# Recognition of a nuclear transport factor 2 family protein by a helical minibinder

The surface covered by the binder combined a short strand, adjacent helices and the C-terminal tail, mixing acidic side chains with aromatic and aliphatic ones. It belonged to a nuclear transport factor 2 family protein from a Flavobacteriaceae bacterium.

Target sequence: MKKLFLILLLIVASCQDKPIKNEAPLSGIIDQQNEKTTIVNEAPLSGIIDQQNEKTIIVEKLAQGYVDGKFEVAEAYFTEDGIHRVNDAEYTTEEIIAGYNFHSVLFDDIKHNDPWVTTMIYNNGQVFTNQWARWTGKSKITNEEHQIYFYCAWEWNGEKIIGTSCYFDTTIFESETQRYQEFLEVQLGL

Starting binder, 66 residues with two helices: RRRRRRSRARYFVILLMAIMVIAELIKEVKEEMAESDDDDTEDYEKLLKILRKEYRIGRKKMQSLM

Co-folded model of the target and the binder:
């Protein structure tokens, strides 16, 4: 009964959407094809997705540097005046590197599981390397393992990264930071 | 020249980095104090008092952002 009700609810939700029209943009239909066509999609927010692009490989290496607690490897690619975001918060290049390296102070065995990394080259000239993964780490204090799904966009200008935008639940980082501070305060007589 | 708008989360990270530096300095002073002669202890204690005060100020500011 619950499975049948759930299936029926999904069907009703689909039917409550606007009637399906054959008037979908042709470029959207062509973009979903898995084979080459002679029709080039020239829309400014269309383009090429290239997993094997060198920028994809570079971002994978920088992500490994983060995992190893050595995110300063990103300094070679980040612009000095870069703008970096975690959700709504904006950081300088120095701040984001220090902030991400602090994750290795809080956790052991940081991993990016099931990574999906690819570079998008838009017709408008923008280039982004997009990164999805499942972050895992083990609290140094509680020995508990935690899991966070995340997405990061890495924005290129030429051969440099002018910014990053990452989206993830920060709750465990905030709580483990507080736990770590309390641990240090006891240890240091604060 | 564009002024960057600071957020609550950014101020938290800035304060965190600052107080972690102070905590490292406290650790170093305590290690030096443990290795020193009694003649130096008073100077180390004065320095620890200053560093602990600065740590507590920063920590209190961080708590107000949470």
């Amino acid at each position: 009964m619950k499975k049948l009700f759930l299936i029926l609810l999904l069907i009703v939700a689909s039917c409550q959407d606007k009637p399906i029209k054959n008037e979908a943009p042709l470029s959207g239909i062509i973009d979903q094809q898995n084979e080459k066509t002679t029709i080039v999609n020239e829309a400014p927010l269309s383009g090429i997705i290239d997993q094997q692009n060198e920028k994809t490989i570079i971002v994978e290496k920088l992500a490994q540097g983060y995992v190893d607690g050595k995110f300063e490897v990103a300094e070679a690619y980040f612009t000095e005046d870069g703008i970096h975001r975690v959700n709504d918060a904006e950081y300088t290049t120095e701040e984001i590197i220090a902030g991400y390296n602090f994750h290795s102070v809080l956790f052991d065995d940081i991993k990016h599981n099931d990574p999906w990394v690819t570079t998008m080259i838009y017709n408008n000239g923008q280039v982004f390397t997009n990164q999805w993964a499942r972050w895992t780490g083990k609290s140094k204090i509680t020995n508990e393992e935690h899991q966070i799904y995340f997405y990061c966009a890495w924005e290129w200008n030429g051969e440099k990264i002018i910014g990053t935008s990452c989206y993830f639940d920060t709750t465990i980082f905030e709580s483990e930071t507080q736990r770590y501070q309390e641990f240090l305060e006891v240890q240091l007589g604060l | 020249r564009r002024r960057r708008r600071r957020s609550r989360a950014r101020y938290f990270v800035i304060l965190l980095m600052a107080i972690m530096v102070i905590a490292e300095l406290i650790k170093e002073v305590k290690e030096e104090m443990a290795e020193s002669d009694d003649d130096d202890t008073e100077d180390y204690e004065k320095l620890l008092k200053i560093l602990r005060k600065e740590y507590r100020i920063g920590r209190k500011k961080m708590q107000s952002l949470m």

All structures and outcomes here were model predictions, and experiments might show otherwise. Each round edited the parent sequence, the best binder up to that point.

## Round 1

The edits were p.Ser7Leu, p.Ile14Asn and p.Met66Thr. Binder Ile14 had rested against target Glu95, Met66 had grazed target Gln178, and Ser7 had lacked a steady partner. Predicted binding was weaker, and the variant could not be placed reliably. Losing a nonpolar side chain at position 14 may have contributed.

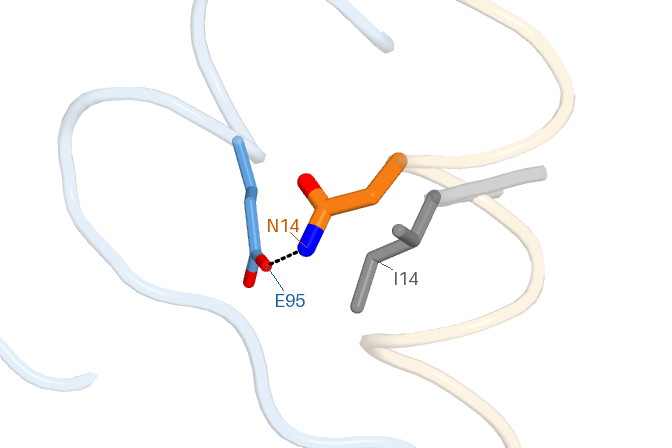
The p.Ile14Asn edit, with the old side chain in gray, the new in orange and target Glu95 in blue. Only one of the repeated predictions is pictured each time, with dashes for its possible hydrogen bonds; the text follows the consensus of the predictions, so the two can differ.

## Round 2

This round combined p.Met17Thr, p.Ile26Val and p.Arg59Met. On the target, Ala98 had met the methionine, Leu188 and Leu190 the isoleucine, and Glu185 the arginine, through a salt bridge. Predicted binding weakened, leaving the pose uncertain. Methionine cannot replace that charge pairing, one plausible cost.

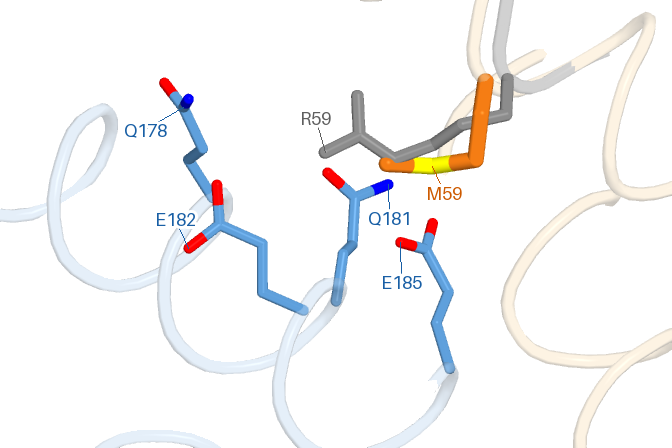
The p.Arg59Met edit, overlaid on the parent pose, near target Gln178, Gln181, Glu182 and Glu185.

## Round 3

Here p.Ile26Val, facing target Leu188 and Leu190, joined p.Arg4His and p.Arg56Tyr. Binder Arg4 had made no lasting contact, while Arg56 had brushed target Gly189 and Leu190. The result was weaker predicted binding, without a dependable pose. Valine may have been too short to reach the leucines.

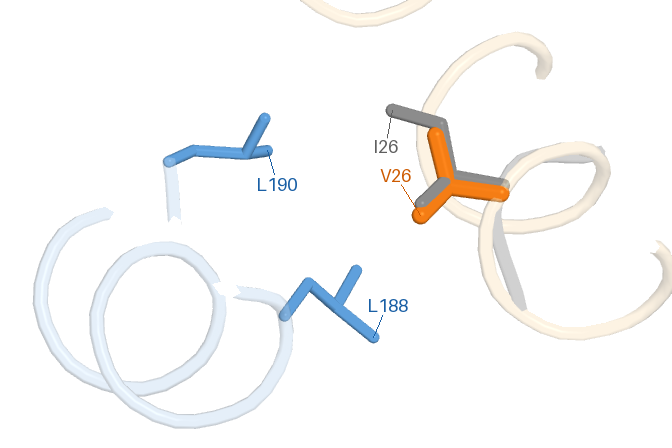
The p.Ile26Val edit, overlaid on the parent pose, beside target Leu188 and Leu190.

## Round 4

Next came p.Phe12Ile, p.Met20Val and p.Arg59Asn. Binder Phe12 had lacked a regular partner, Met20 had lain against target Tyr180 and Leu184, and Arg59 had paired with target Glu185. Binding was predicted to be weaker, and placement was unresolved. Shorter reach at position 20 or the missing charge could explain this.

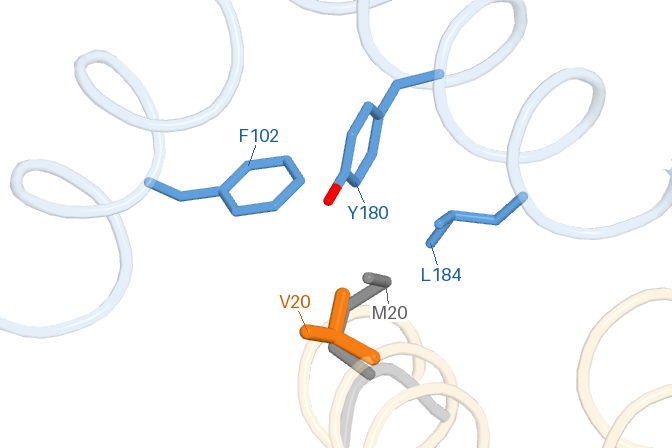
The p.Met20Val edit, overlaid on the parent pose, among target Phe102, Tyr180 and Leu184.

## Round 5

The first helix received p.Ile19Lys, p.Met20Phe and p.Ile26Val. Binder Ile19 had skimmed target Gln181, Met20 had touched target Tyr180 and Leu184, and Ile26 the tail leucines. Predicted binding was weaker, with no trustworthy pose. A rigid ring perhaps fitted less well than flexible methionine, although the valine was equally suspect.

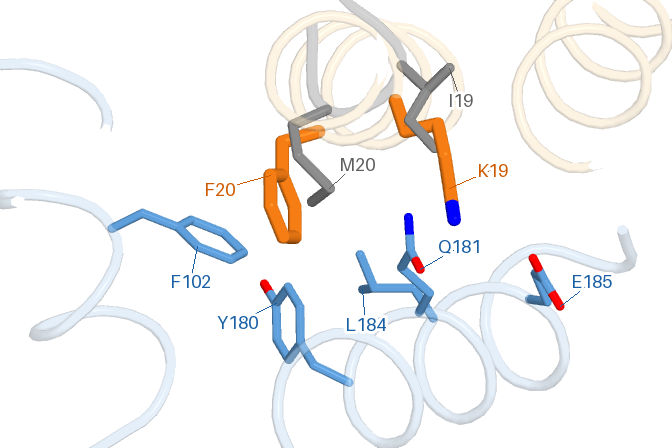
The p.Met20Phe and p.Ile19Lys edits, overlaid on the parent pose, with target Phe102, Tyr180, Gln181, Leu184 and Glu185.

## Round 6

This variant carried p.Ala9Leu, p.Val13Leu and p.Leu16Ile. Binder Ala9 had grazed target Ala89 and Tyr91, Val13 had leaned on that tyrosine, and Leu16 had met target Phe102, Thr177 and Gln181. Modelled binding weakened, and no clear pose emerged. Since all the side chains stayed nonpolar, size or branching probably mattered.

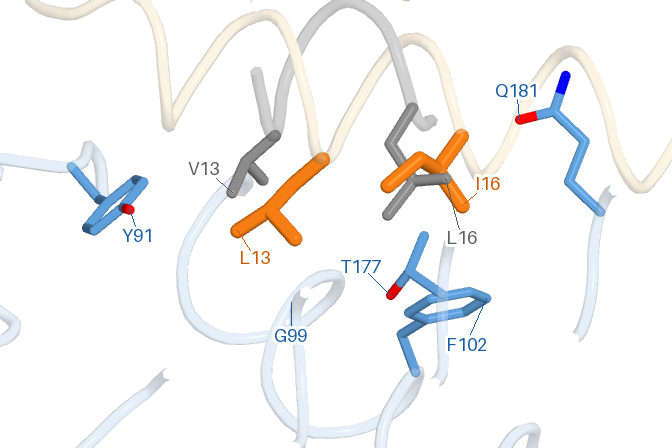
The p.Val13Leu and p.Leu16Ile edits with target Tyr91, Gly99, Phe102, Thr177 and Gln181.

## Round 7

The edits were p.Arg4His, p.Ile26Glu and p.Lys30Gln. Binder Arg4 had lacked steady contact, Ile26 had covered the target's tail leucines, and Lys30 had brushed target Gln187 and Leu188. Weaker predicted binding followed, with uncertain placement. A carboxylate would probably suit those leucines poorly.

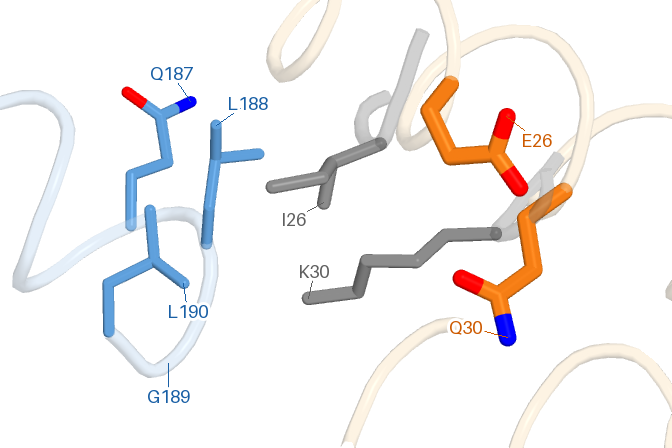
The p.Ile26Glu and p.Lys30Gln edits, overlaid on the parent pose, with target Gln187, Leu188, Gly189 and Leu190.

## Round 8

This round brought p.Ala23Thr, p.Lys30Ile and p.Tyr55Val. Binder Ala23 and Lys30 had made glancing contacts around target Leu188, while Tyr55 had lain against target Glu185 and Leu190, hydrogen-bonding to the glutamate. Predicted binding was weaker, and the pose unsettled. Valine may have lacked the ring's broad packing surface.

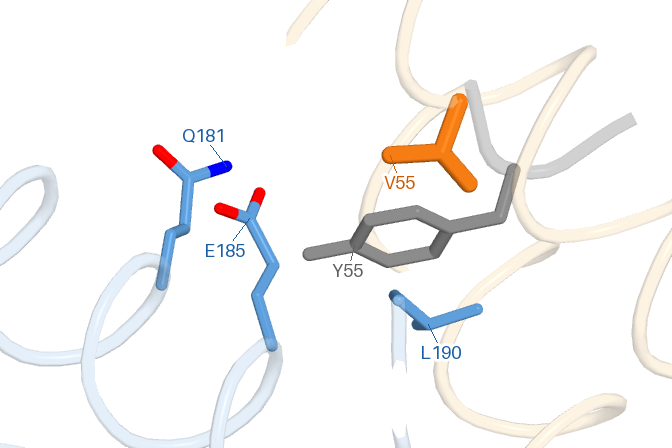
The p.Tyr55Val edit, overlaid on the parent pose, near target Gln181, Glu185 and Leu190.

## Round 9

Here p.Ser7Glu accompanied p.Ile14Ser and p.Met62Val. Binder Ser7 had lacked a stable partner, Ile14 had touched target Glu95, and Met62 had skimmed target Gln181. Computed binding weakened, with no reliable placement. As in round 1, a small polar residue at position 14 possibly sacrificed packing.

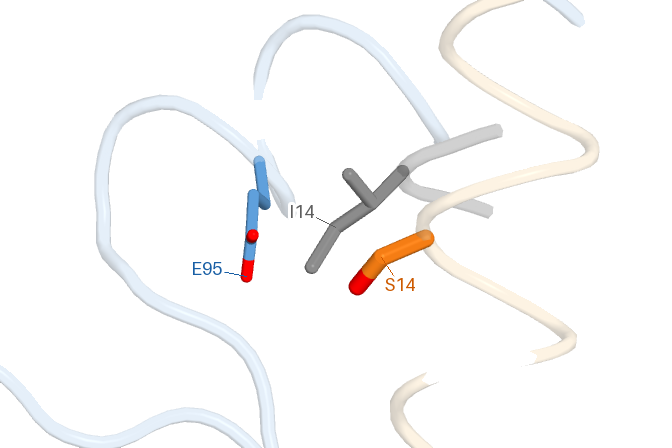
The p.Ile14Ser edit beside target Glu95.

## Round 10

The edits were p.Phe12Met, p.Leu16Asn and p.Tyr55Phe. Binder Phe12 had made no lasting contact, Leu16 had met target Phe102, Thr177 and Gln181, and Tyr55 had hydrogen-bonded to target Glu185. Predicted binding was far stronger, and this variant replaced the starting design as the parent sequence.

Binder Met12 now reached target Glu174. Asn16 kept the contacts with target Phe102 and Thr177 and formed a hydrogen bond to Gln181. Phe55 lost the hydroxyl's bond but still lay against target Glu185 and Leu190. Elsewhere, binder Ile19 settled against target Gln181 and Lys27 against target Leu188, whose backbone now bonded to binder Lys30 instead of Arg52.

Pairing an amide with glutamine plausibly suited this partly polar patch, and methionine's flexibility may have helped it reach the surface. No edit could be credited alone.

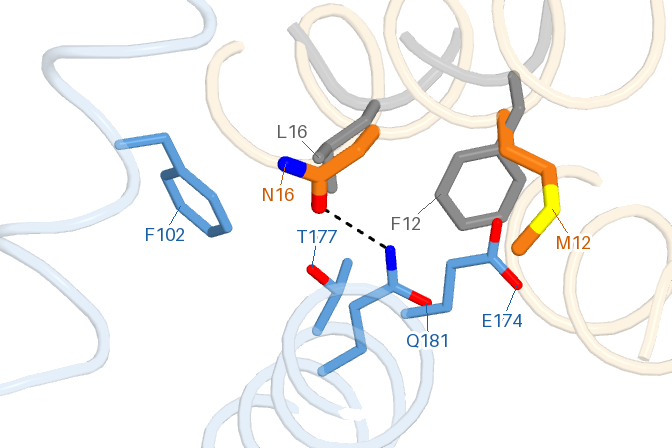
The p.Leu16Asn and p.Phe12Met edits with target Phe102, Glu174, Thr177 and Gln181.

## Round 11

The new parent sequence received p.Ala23Glu, p.Lys30Glu and p.Phe55Pro. Binder Ala23 had grazed target Leu184 and Leu188, Lys30 had bonded to the latter's backbone, and Phe55 had covered target Glu185 and Leu190. Predicted binding became much weaker, without a credible pose. Proline probably disturbed the second helix, and the acidic surface may have repelled the added glutamates.

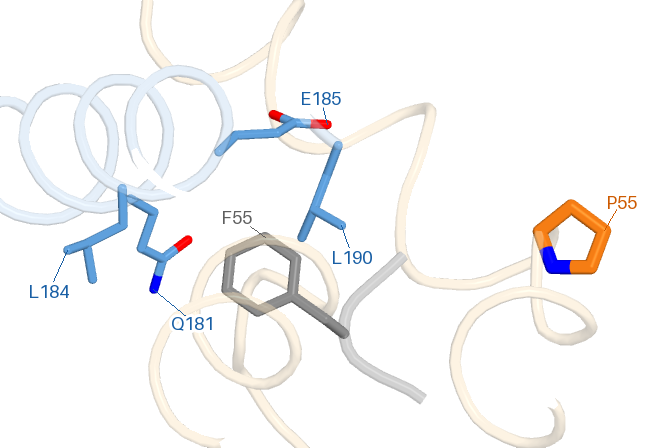
The p.Phe55Pro edit, overlaid on the parent pose, near target Gln181, Leu184, Glu185 and Leu190.

## Round 12

This round combined p.Met20Ile, p.Met62Ser and p.Gln63Tyr. Binder Met20 had nestled among target Phe102, Tyr180 and Leu184. Met62 had touched target Gln178 and Gln181, with a backbone hydrogen bond to Gln178, which binder Gln63 had only brushed. Binding was predicted to be weaker.

Binder Ile20 kept its predecessor's partners and added target Gln181. Ser62 hydrogen-bonded to target Gln178 but lost the packing, and Tyr63 found no steady partner. Binder Asn16 gained bonds to both target glutamines while leaving Phe102, and binder Met17 traded target Glu95 for Gly99. Lost packing may have outweighed the new bonds, though these mixed changes gave no clear explanation.

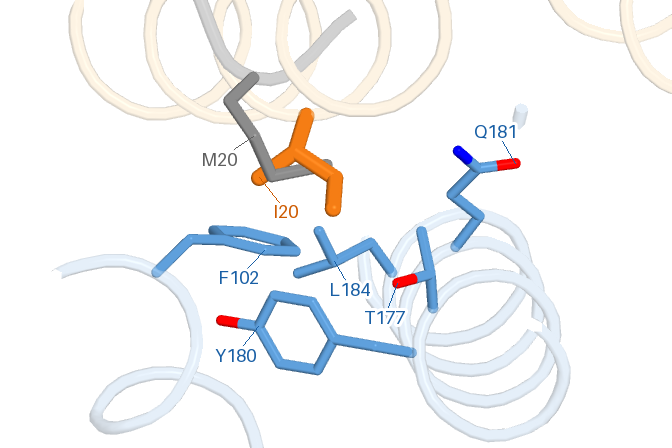
The p.Met20Ile edit among target Phe102, Thr177, Tyr180, Gln181 and Leu184.

## Round 13

Next came p.Ala9Phe, p.Arg10Asp and p.Met12Glu. Binder Ala9 had skimmed the target strand, and Met12 had touched target Glu174. Arg10 had engaged the target's Glu90 backbone by a hydrogen bond, Tyr91 by packing and Glu95 by a salt bridge. Far weaker predicted binding resulted, and placement was unreliable. Setting acids opposite acids probably caused repulsion.

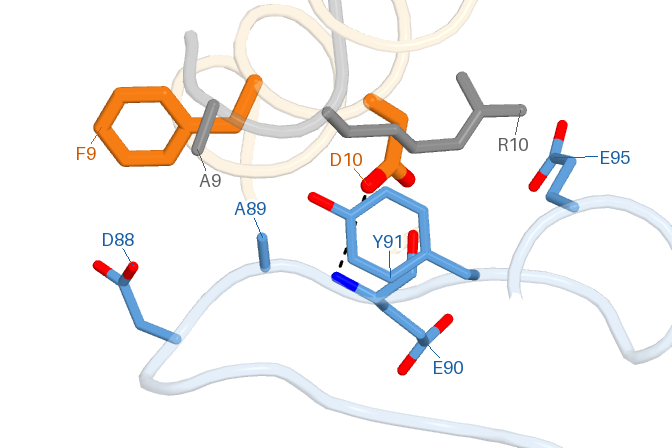
The p.Arg10Asp and p.Ala9Phe edits with target Asp88, Ala89, Glu90, Tyr91 and Glu95.

## Round 14

This variant carried p.Lys30Arg, p.Ile57Ser and p.Met62Tyr. Binder Lys30 had bonded to the target's Leu188 backbone, Ile57 had lacked steady contact, and Met62 had engaged target Gln178 and Gln181. Predicted binding strengthened, making this the parent sequence.

Binder Arg30 preserved the backbone bond, and Ser57 remained unengaged. Tyr62 lay across target Thr177, Gln178 and Gln181 and hydrogen-bonded to the Glu174 backbone. Binder Met66 gained target Ser175, while Ile26 left target Leu188. Binder Arg59 gained packing against target Glu182 but lost bonds to Gln178 and Gln181. Tyrosine's broad ring and polar tip offered the likeliest explanation, although that edit was not tested alone.

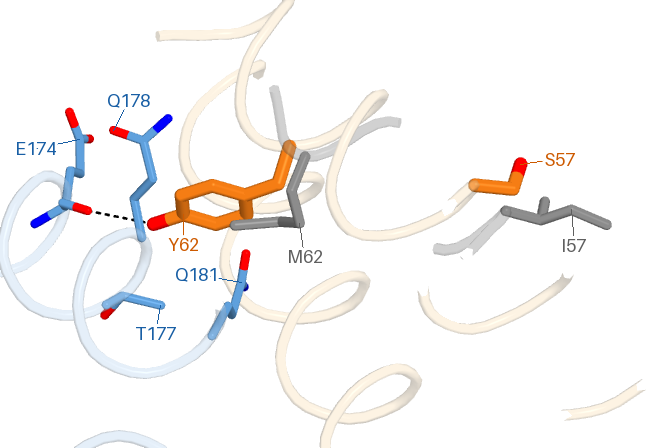
The p.Met62Tyr and p.Ile57Ser edits with target Glu174, Thr177, Gln178 and Gln181.

## Round 15

The edits were p.Arg5Tyr, p.Ile14Met and p.Arg56Lys. Binder Arg5 had lacked a regular partner, Ile14 had touched target Glu95, and Arg56 had hydrogen-bonded to the target's Leu190 backbone. Predicted binding was essentially unchanged, so the parent sequence stayed.

Binder Tyr5 remained unengaged, Met14 kept target Glu95, Lys56 rested against target Leu190 without the bond, and Phe55 gained target Leu184. Conserving nonpolar character at 14 and charge at 56 apparently sufficed.

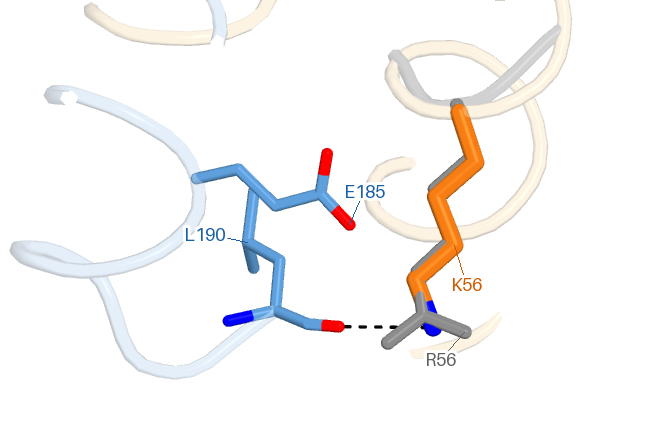
The p.Arg56Lys edit near target Glu185 and Leu190.

## Round 16

Here p.Met20Ile joined p.Arg56Phe and p.Arg59Tyr. Binder Met20 had contacted target Phe102, Tyr180 and Leu184, while the arginines had held the target's Leu190 backbone and Glu185, respectively. Modelled binding was much weaker, and no dependable pose emerged. Removing positive charge beside an acidic helix may have compounded a poorer fit at position 20.

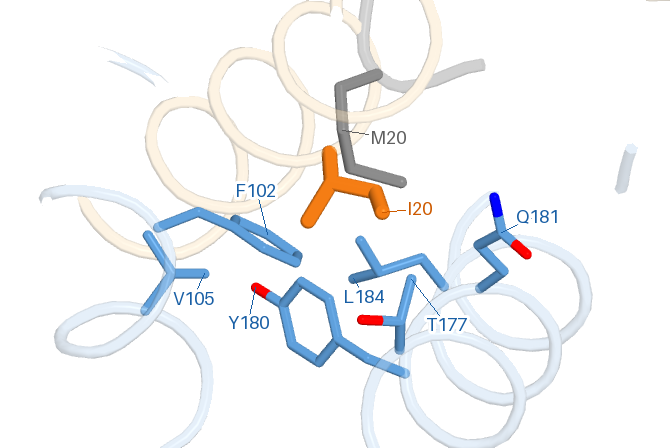
The p.Met20Ile edit with target Phe102, Val105, Thr177, Tyr180, Gln181 and Leu184.

## Round 17

This round introduced p.Arg10Phe, p.Lys27Phe and p.Arg52Tyr. Binder Arg10 had engaged target Glu90, Tyr91 and Glu95, Lys27 had touched target Leu188, and Arg52 target Leu190. Predicted binding weakened sharply, leaving placement uncertain. As in round 13, losing the salt bridge from position 10 was a likely contributor.

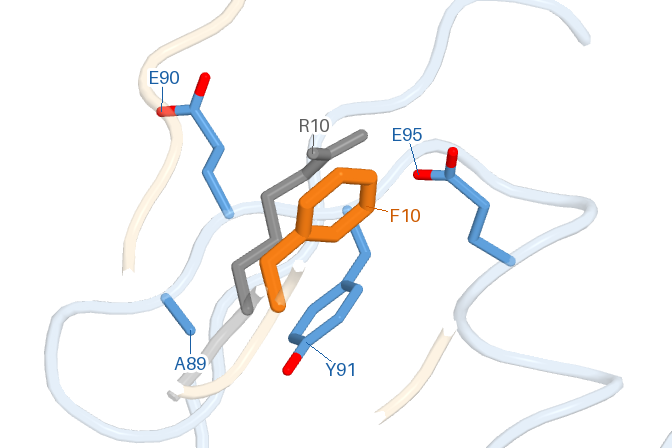
The p.Arg10Phe edit with target Ala89, Glu90, Tyr91 and Glu95.

## The resulting design

The best design came from round 14, with far stronger predicted binding than the start and a confidently modelled interface. It carried p.Phe12Met, p.Leu16Asn, p.Lys30Arg, p.Tyr55Phe, p.Ile57Ser and p.Met62Tyr.

Final sequence: RRRRRRSRARYMVILNMAIMVIAELIKEVREEMAESDDDDTEDYEKLLKILRKEFRSGRKKYQSLM

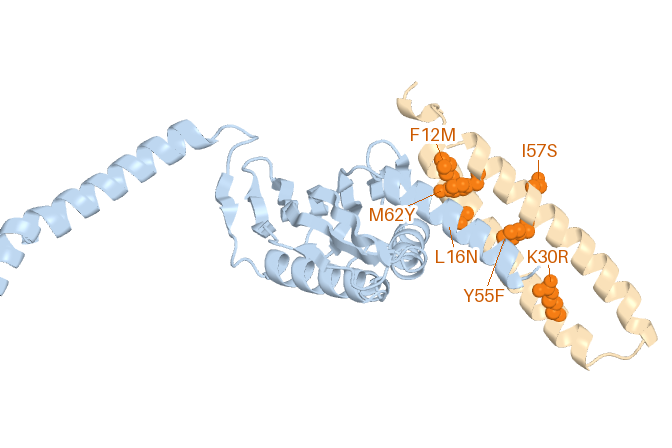
The final complex, with the target pale blue, the binder pale orange and side chains differing from the start as orange spheres.

## What the predictions favored

Because edits came in groups, preferences at single positions remained inferences. The predictions favored arginine at binder positions 10 and 59, opposite target Glu95 and Glu185, and basic residues at 30 and 56 beside the target's tail.

For packing, they favored binder Met12 against target Glu174, isoleucine or methionine at 14 against target Glu95, and Met20 among target Phe102, Tyr180 and Leu184. Binder Ile26 and Phe55 covered target Leu190. Around target Thr177 and Gln181, the preferred binder residues, Asn16 and Tyr62, combined packing with hydrogen bonding.

The predictions disfavored variants that added acids along the interface, replaced the salt-bridging arginines, shortened the side chain at binder position 14, 20, 26 or 62, or exchanged the ring at 55 for valine or proline.